The starting design is a 70-residue minibinder that rests its third and fourth helices against bacterial mycothiol acetyltransferase, mostly on the enzyme's loops. Every structure and binding effect here is a computational prediction, with no experiment behind it.

Target: MKPSSESPVIALRSPAHAADWLATRTIFSEYAASLAVDLCFQNFDQELADLPGEYAEPRGALLLAWVDGAVAGCCALRPFDACDYANAAEMKRLYVRPAYRGLGLGRLLTEGILDAARAAAYHCVLLDTLDDMEAARALYEDLGFVEIPPYYHNPHAGAHYLKVDIV

Starting binder: QLTPAEVRRMIANNPVGREVAQMVRDHFGGRMLDESLRAPESDLAWLVERGYTVNEAAAHLKRILERQAR

The two are predicted to dock like this:
């Protein structure tokens, strides 16, 4: 009837159904495969088996980005008490499938996670990244993240550690 | 700017730095060991370049490893 839609339908949602959790495990596995490093030091296989695990509400969050009904990206938030910062959370597993890049999904997912952190009354959000791509760095800087000393031991050299205050 | 060889020497010549290296060996042995030992080198260099003394940088890394090892 109205075939003139040229823009994709983009939605951000938490997993709700069994199929959503299967899709979550799938895209988290794609995230892990996209990295140059092995995630075994974070017990990633156990994290997959236990999802939502530490990402469970109310202290955590897990978001999927959907484009025209297809899962296109993910990002998650967990409490992170084992650091020098009071009332901190950690953002993890930010990933956008290659076919869906250029739609602003990385920003949308990150903003959604920061909104969840704000709703859960966290004072700051931490992340670490091996990503030295200009786009990712520019995104984090634009959202107010600043580089900080390591807040945990990442066994892969060249990690950068970032923090944003959200309250 | 510190070279990797200089940073390795700083760790080897500092008692707290040697503790950090040993804690890494204890917690991340096996297939990740070689890569795991280079991470304290990278982190220590970053801290020293920003004004930390070697003792302060090593103490910082030790503290985060102790937290993580519990």
């Amino acid at each position: 009837m109205k075939p003139s839609s040229e823009s994709p339908v983009i939605a951000l949602r938490s997993p709700a159904h069994a199929a959503d959790w299967l899709a979550t495990r799938t895209i988290f596995s794609e995230y892990a495969a996209s990295l140059a490093v092995d995630l075994c030091f974070q017990n990633f296989d156990q994290e997959l088996a236990d999802l939502p695990g530490e990402y469970a509400e109310p202290r955590g969050a897990l978001l999927l980005a959907w484009v025209d009904g297809a899962v296109a990206g993910c990002c998650a938030l967990r409490p992170f008490d084992a650091c020098d910062y009071a009332n901190a959370a950690e953002m993890k597993r930010l990933y956008v499938r290659p076919a869906y890049r250029g739609l602003g999904l990385g920003r949308l997912l990150t903003e959604g996670i920061l909104d969840a952190a704000r709703a859960a009354a966290y004072h700051c959000v931490l992340l670490d990244t091996l990503d030295d791509m200009e786009a990712a760095r520019a995104l984090y800087e634009d959202l107010g993240f600043v580089e900080i000393p390591p807040y945990y031991h990442n066994p892969h050299a060249g990690a950068h550690y970032l923090k944003v205050d959200i309250v | 700017q510190l070279t990797p060889a200089e940073v390795r020497r700083m760790i080897a010549n500092n008692p707290v730095g040697r503790e950090v290296a040993q804690m890494v060996r204890d917690h991340f042995g096996g297939r990740m060991l070689d890569e795991s030992l280079r991470a304290p080198e990278s982190d220590l260099a970053w801290l020293v370049e920003r004004g930390y003394t070697v003792n302060e940088a090593a103490a910082h890394l030790k503290r985060i490893l102790e937290r993580q090892a519990r």

Helix 3 lies along target residues E147 to A157. Helix 4 covers target P150 to H153 and reaches a second loop, A82 to D84. All mutations are in the binder, and residues numbered above 70 always belong to the target.

## Round 1: L65 and Q68

Problem: In helix 4, L65 touches target H153, while Q68 touches Y152 and hydrogen-bonds to the H153 backbone. What happens with L to F at position 65 and Q to H at position 68?

Solution: The variant ranks lower. It has no reliable bound pose, so contacts cannot explain why.

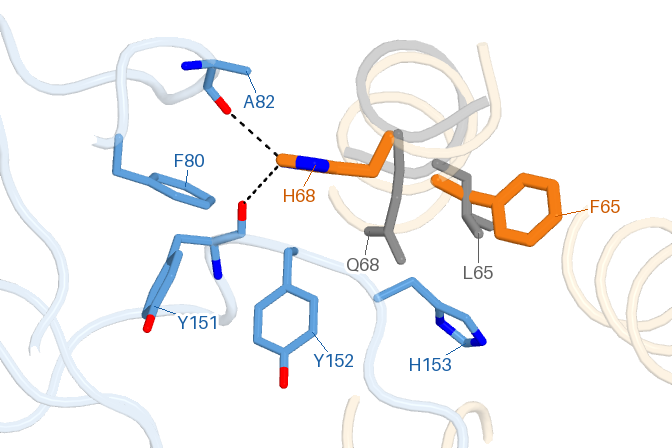
F65 and H68 near target Y152 and H153, with old side chains gray, new ones orange and target residues blue. The close-ups each come from a single predicted structure, whose polar contacts are dashed; some don't hold up in repeat predictions, and the text doesn't count them.

## Round 2: S36, D43 and R67

Problem: S36 grazes target H153 and P155, D43 touches P150, and R67 forms a salt bridge with D84. What about S to W at position 36, D to F at position 43 and R to I at position 67?

Solution: Computed binding goes down sharply, and the pose is uncertain. Three hydrophobic replacements may suit these polar positions poorly.

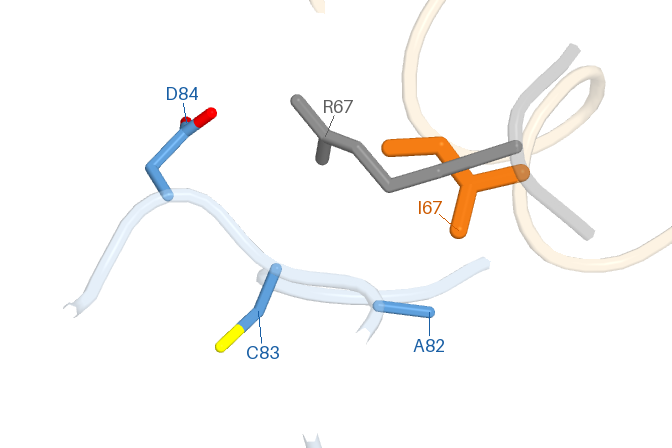
I67, overlaid on the earlier pose, beside target A82, C83 and D84.

## Round 3: F28

Problem: F28, in a binder loop, leans on target H153 and P155. How does F to Q at position 28 fare?

Solution: It ranks lower, with no dependable pose. A flexible amide probably covers those two rings less well than phenylalanine does.

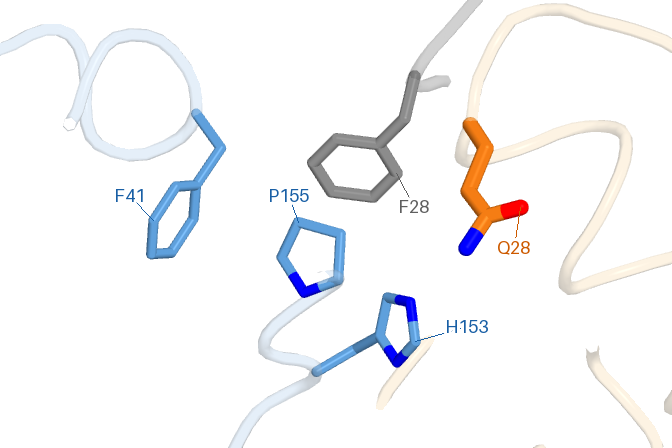
Q28 with target F41, H153 and P155.

## Round 4: S42

Problem: S42 in helix 3 touches target A157. What does S to K at position 42 do?

Solution: Computed binding goes up greatly, making this the running best. K42 keeps the A157 contact and hydrogen-bonds to the A159 backbone, while binder P40 eases off H153. Lysine's reach or charge may be what helps.

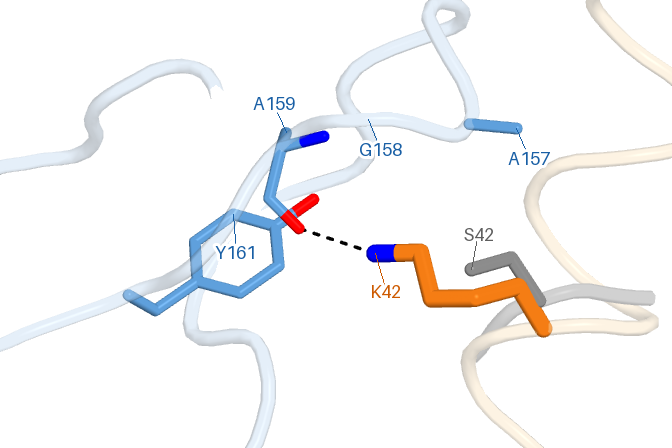
K42 beside target A157, G158 and A159.

## Round 5: L61

Problem: L61 in helix 4 only brushes target P150. Does L to I at position 61 matter?

Solution: The design ranks far lower. I61 makes no lasting target contact, binder H60 loses P149, and other contacts shift. Isoleucine branches closer to the backbone, which may disturb how the helix sits.

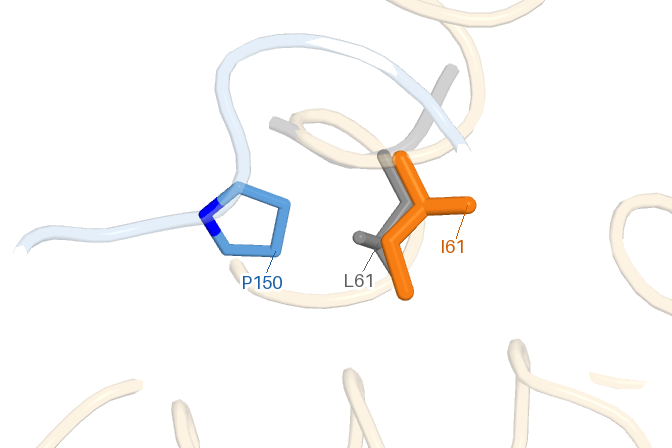
I61 near target P150.

## Round 6: E35, R67 and Q68

Problem: E35 touches target H156 and bonds to the A157 backbone, R67 pairs with D84, and Q68 bonds to the H153 backbone. What follows E to H at position 35, R to Y at position 67 and Q to N at position 68?

Solution: Computed binding drops steeply. Y67 hydrogen-bonds to D81 and N68 to the Y151 backbone, but all three original links vanish, as does K42's bond. The new bonds apparently fail to compensate.

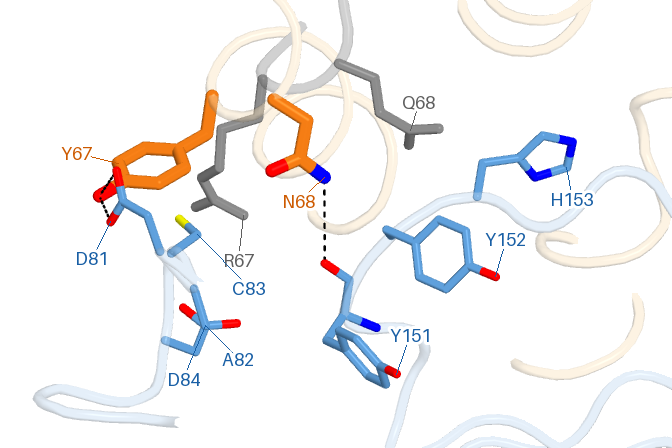
Y67 and N68 among target D81 to D84 and Y151 to H153.

## Round 7: G29 and L44

Problem: Neither loop residue G29 nor helix 3's L44 consistently touches the target. What comes of G to P at position 29 and L to F at position 44?

Solution: The pair ranks lower. Neither new residue engages the target, and contacts offer no clear cause. Proline's rigidity or phenylalanine's bulk might strain the binder.

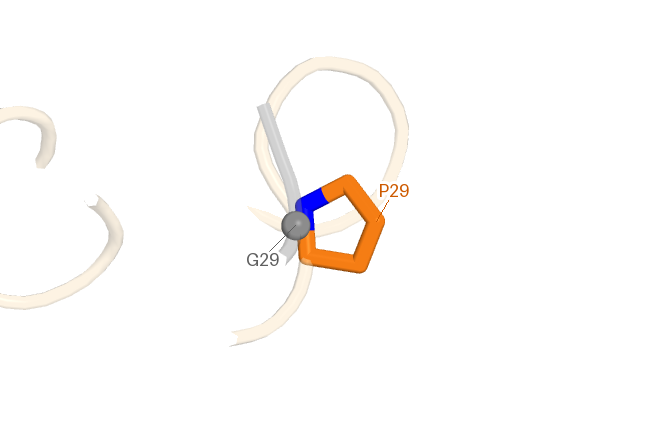
The new P29, with no target residue close enough to draw.

## Round 8: E35 and R67

Problem: E35 holds target H156 and A157, and R67 pairs with D84. What if both charges flip, through E to R at position 35 and R to D at position 67?

Solution: Computed binding falls a long way, leaving no trustworthy pose. Repulsion between D67 and target D84 is plausible, though either mutation could be responsible.

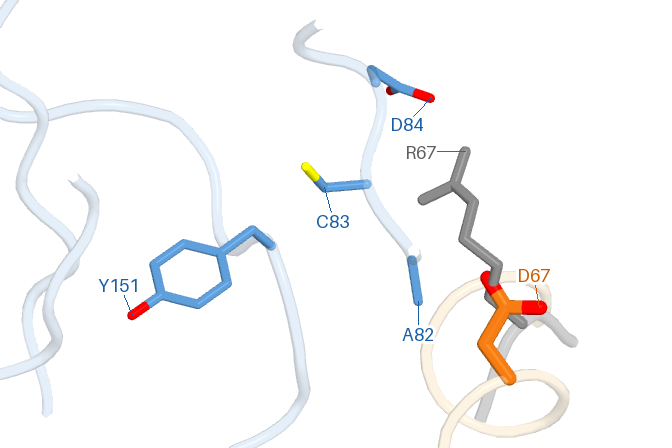
D67 near target A82, C83 and D84.

## Round 9: P40 and Q68

Problem: Binder P40 in helix 3 skims target H153, and Q68 touches Y152 and H153. How do P to M at position 40 and Q to T at position 68 compare?

Solution: The variant ranks higher and becomes the running best. T68 retains the H153 backbone bond, and M40 still only skims H153. Binder S36 gains a hydrogen bond to H153, and A39 meets A157. Removing proline may let helix 3 settle, but neither mutation is tested alone.

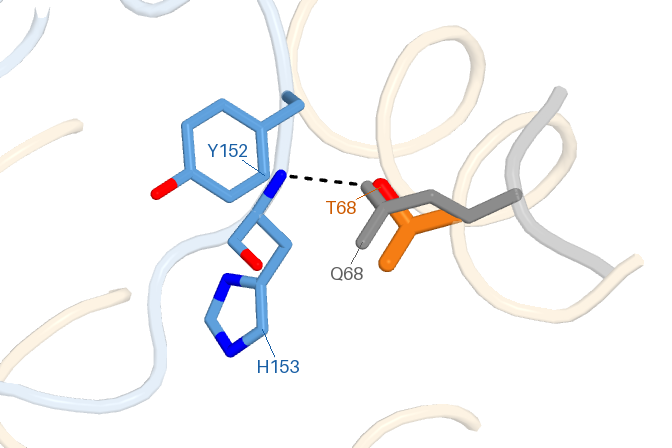
T68 beside target Y152 and H153.

## Round 10: W46 and R63

Problem: W46 lies across target E147 to P149 and hydrogen-bonds to E147, while R63 forms a salt bridge with D84. What about W to N at position 46 with R to H at position 63?

Solution: This ranks much lower. N46 merely grazes A159 and H160, H63 makes only a hydrogen bond to D84, and binder E35 and S36 lose bonds. Losing tryptophan's broad ring probably contributes.

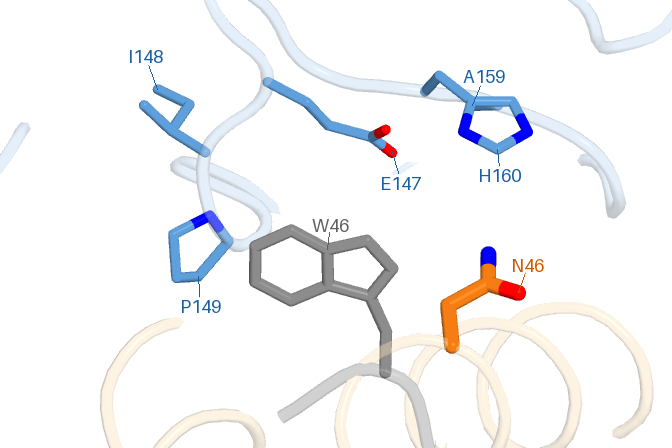
N46 with target E147 to P149, A159 and H160.

## Round 11: M32 and W46

Problem: In helix 3, M32 touches target P155 and H156, and W46 covers E147 to P149. Where do M to Y at position 32 and W to L at position 46 lead?

Solution: Computed binding goes down heavily. Y32 adds hydrogen bonds to target D38 and the backbone of target C40 and F41, but L46 loses hold of the target. Suspicion again falls on the missing tryptophan.

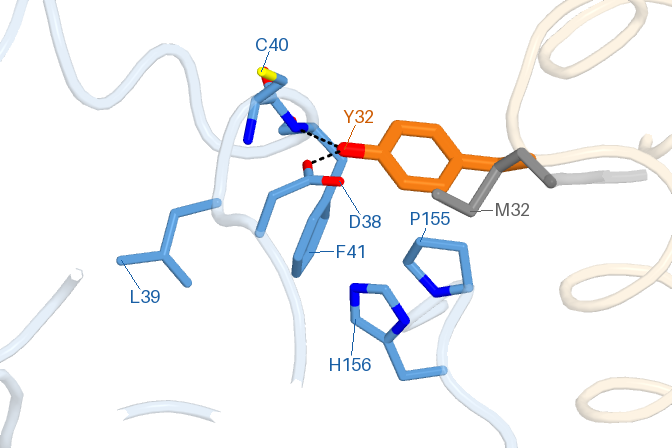
Y32 among target D38, C40, F41, P155 and H156.

## Round 12: R67

Problem: R67 touches target C83 and pairs with D84. What is the effect of R to F at position 67?

Solution: Computed binding is essentially unchanged, and the running best keeps arginine. F67 rests against F80, D81, A82 and Y152, so aromatic packing may offset the lost salt bridge.

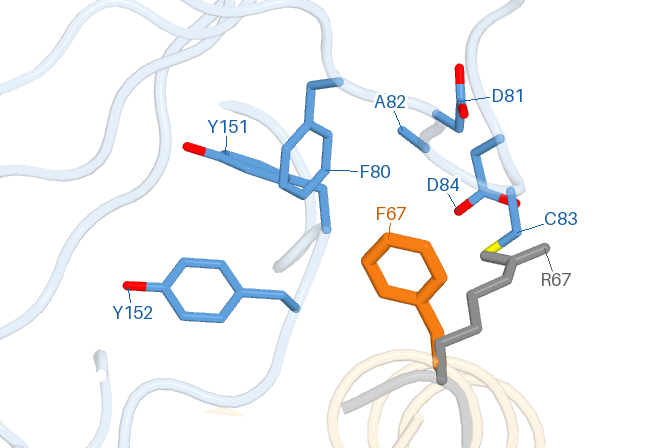
F67 near target F80 to D84 and Y152.

## Round 13: R50 and R67

Problem: R50 in helix 3 lightly touches target E147, and R67 pairs with D84. How do R to M at position 50 and R to K at position 67 fare?

Solution: They rank far lower. K67 preserves the salt bridge, but M50 makes no stable contact and W46 loses its E147 bond. R50's positive charge may help near that acidic residue.

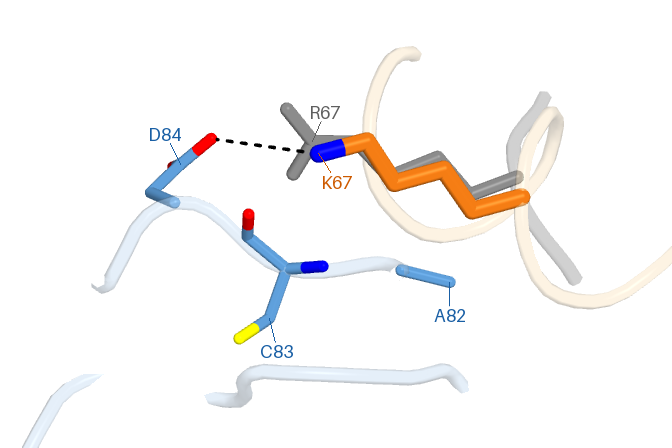
K67 beside target A82, C83 and D84.

## Round 14: A39 and R50

Problem: Binder A39 sits against target P155 and A157, and R50 brushes E147. What results from A to I at position 39 and R to K at position 50?

Solution: Computed binding goes down markedly. I39 touches everything from H153 to A157, yet binder F28, M32 and E35 each lose a contact, and K50 has no steady partner. Isoleucine may wedge its neighbors away.

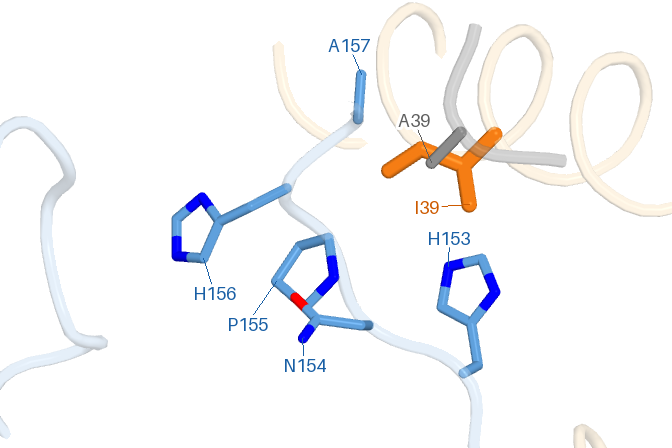
I39 along target H153 to A157.

## Round 15: V20, D43 and T68

Problem: V20 in helix 2 has no regular target contact, D43 touches P150, and T68 bonds to the H153 backbone. What about V to A at position 20, D to S at position 43 and T to Q at position 68?

Solution: Computed binding goes up, and all three join the running best. Q68 regains Y152 and R67 regains A82, although K42's A159 bond disappears. S43 grazes P150 and Y161, and A20 stays off the interface. The credit cannot be divided.

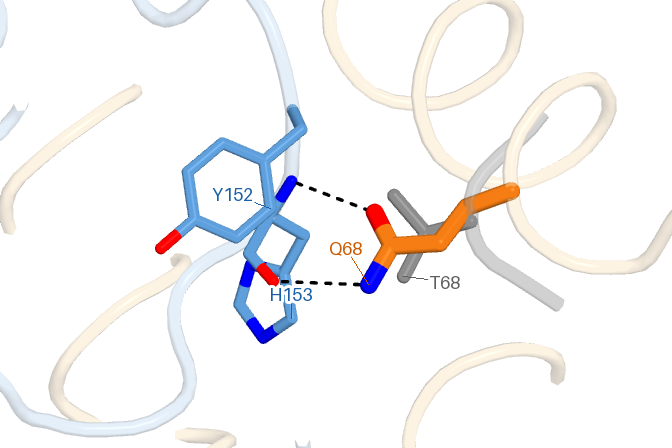
The restored Q68 beside target Y152 and H153.

## Round 16: A39

Problem: Binder A39 still sits against target P155 and A157. What does A to H at position 39 do?

Solution: It ranks lower. H39 hydrogen-bonds to Y161 and the H156 backbone, but binder E35 loses its H156 contact. As with isoleucine, extra bulk seems to displace a neighbor.

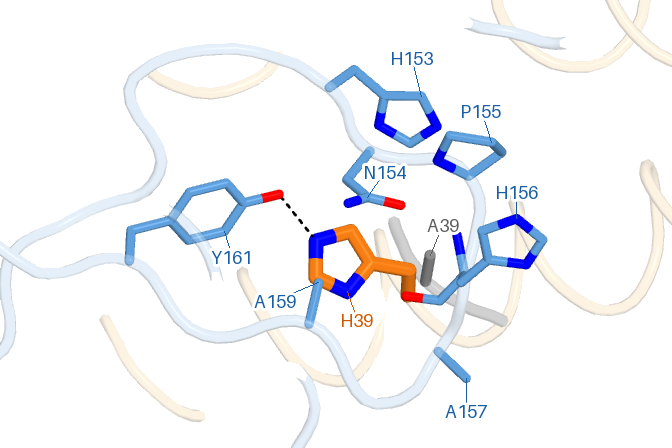
H39 among target H156, A157, A159 and Y161.

## Round 17: V24 and I64

Problem: V24 in helix 2 just reaches target H153, and I64 in helix 4 spans P150 to H153. What happens with V to Y at position 24 and I to M at position 64?

Solution: The variant ranks far lower. Y24 rests on H153 and M64 keeps the same partners, but binder F28 loses P155, and M32 and E35 lose H156. The new shapes may nudge that side of the binder away.

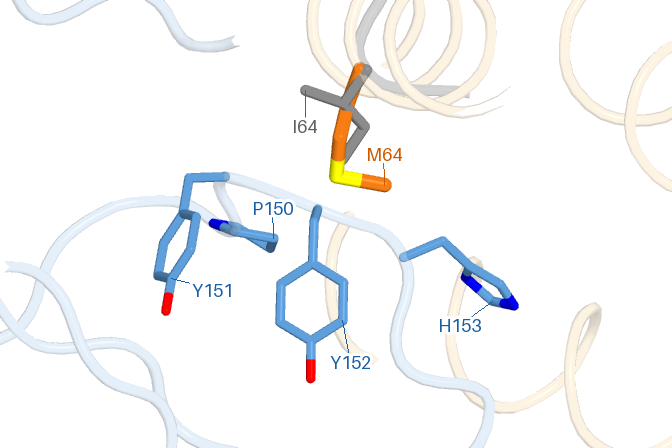
M64 against target P150 to H153.

## What this target wants

The overall best is the round 15 design: QLTPAEVRRMIANNPVGREAAQMVRDHFGGRMLDESLRAMEKSLAWLVERGYTVNEAAAHLKRILERQAR

It ranks far higher than the start and has a confidently predicted interface. It carries V to A at position 20, P to M at position 40, S to K at position 42 and D to S at position 43.

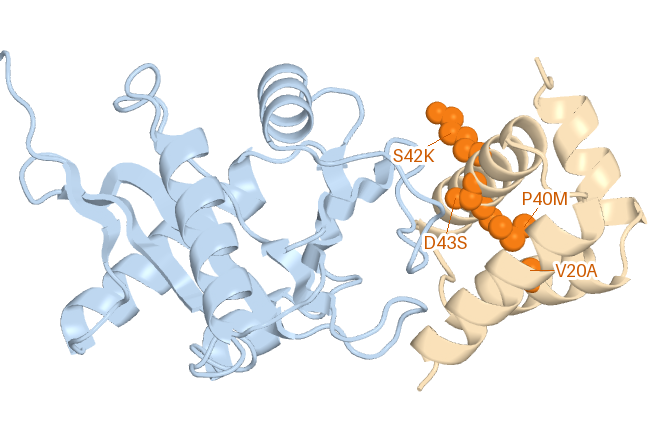
The final complex, with the target pale blue, the binder pale orange and side chains that differ from the start as orange spheres.

The predictions favor hydrophobic cover along target E147 to H156, supplied by binder F28, M32, W46, L47, I64 and L65. Around it, binder E35, S36, H60 and Q68 hydrogen-bond to the target's backbone, while R63 and R67 pair with D84. Position 67 also accepts phenylalanine. Lysine at position 42 is the only gain isolated by a single mutation, although the best design does without its A159 bond.

The predictions also favor a small residue at 39, leucine at 61 and the aromatic ring at 28. Combined mutations suggest keeping W46 and R50, and avoiding the paired charge reversal at 35 and 67. Extra bulk deserves caution, since new contacts here often come with lost ones nearby and lower computed binding.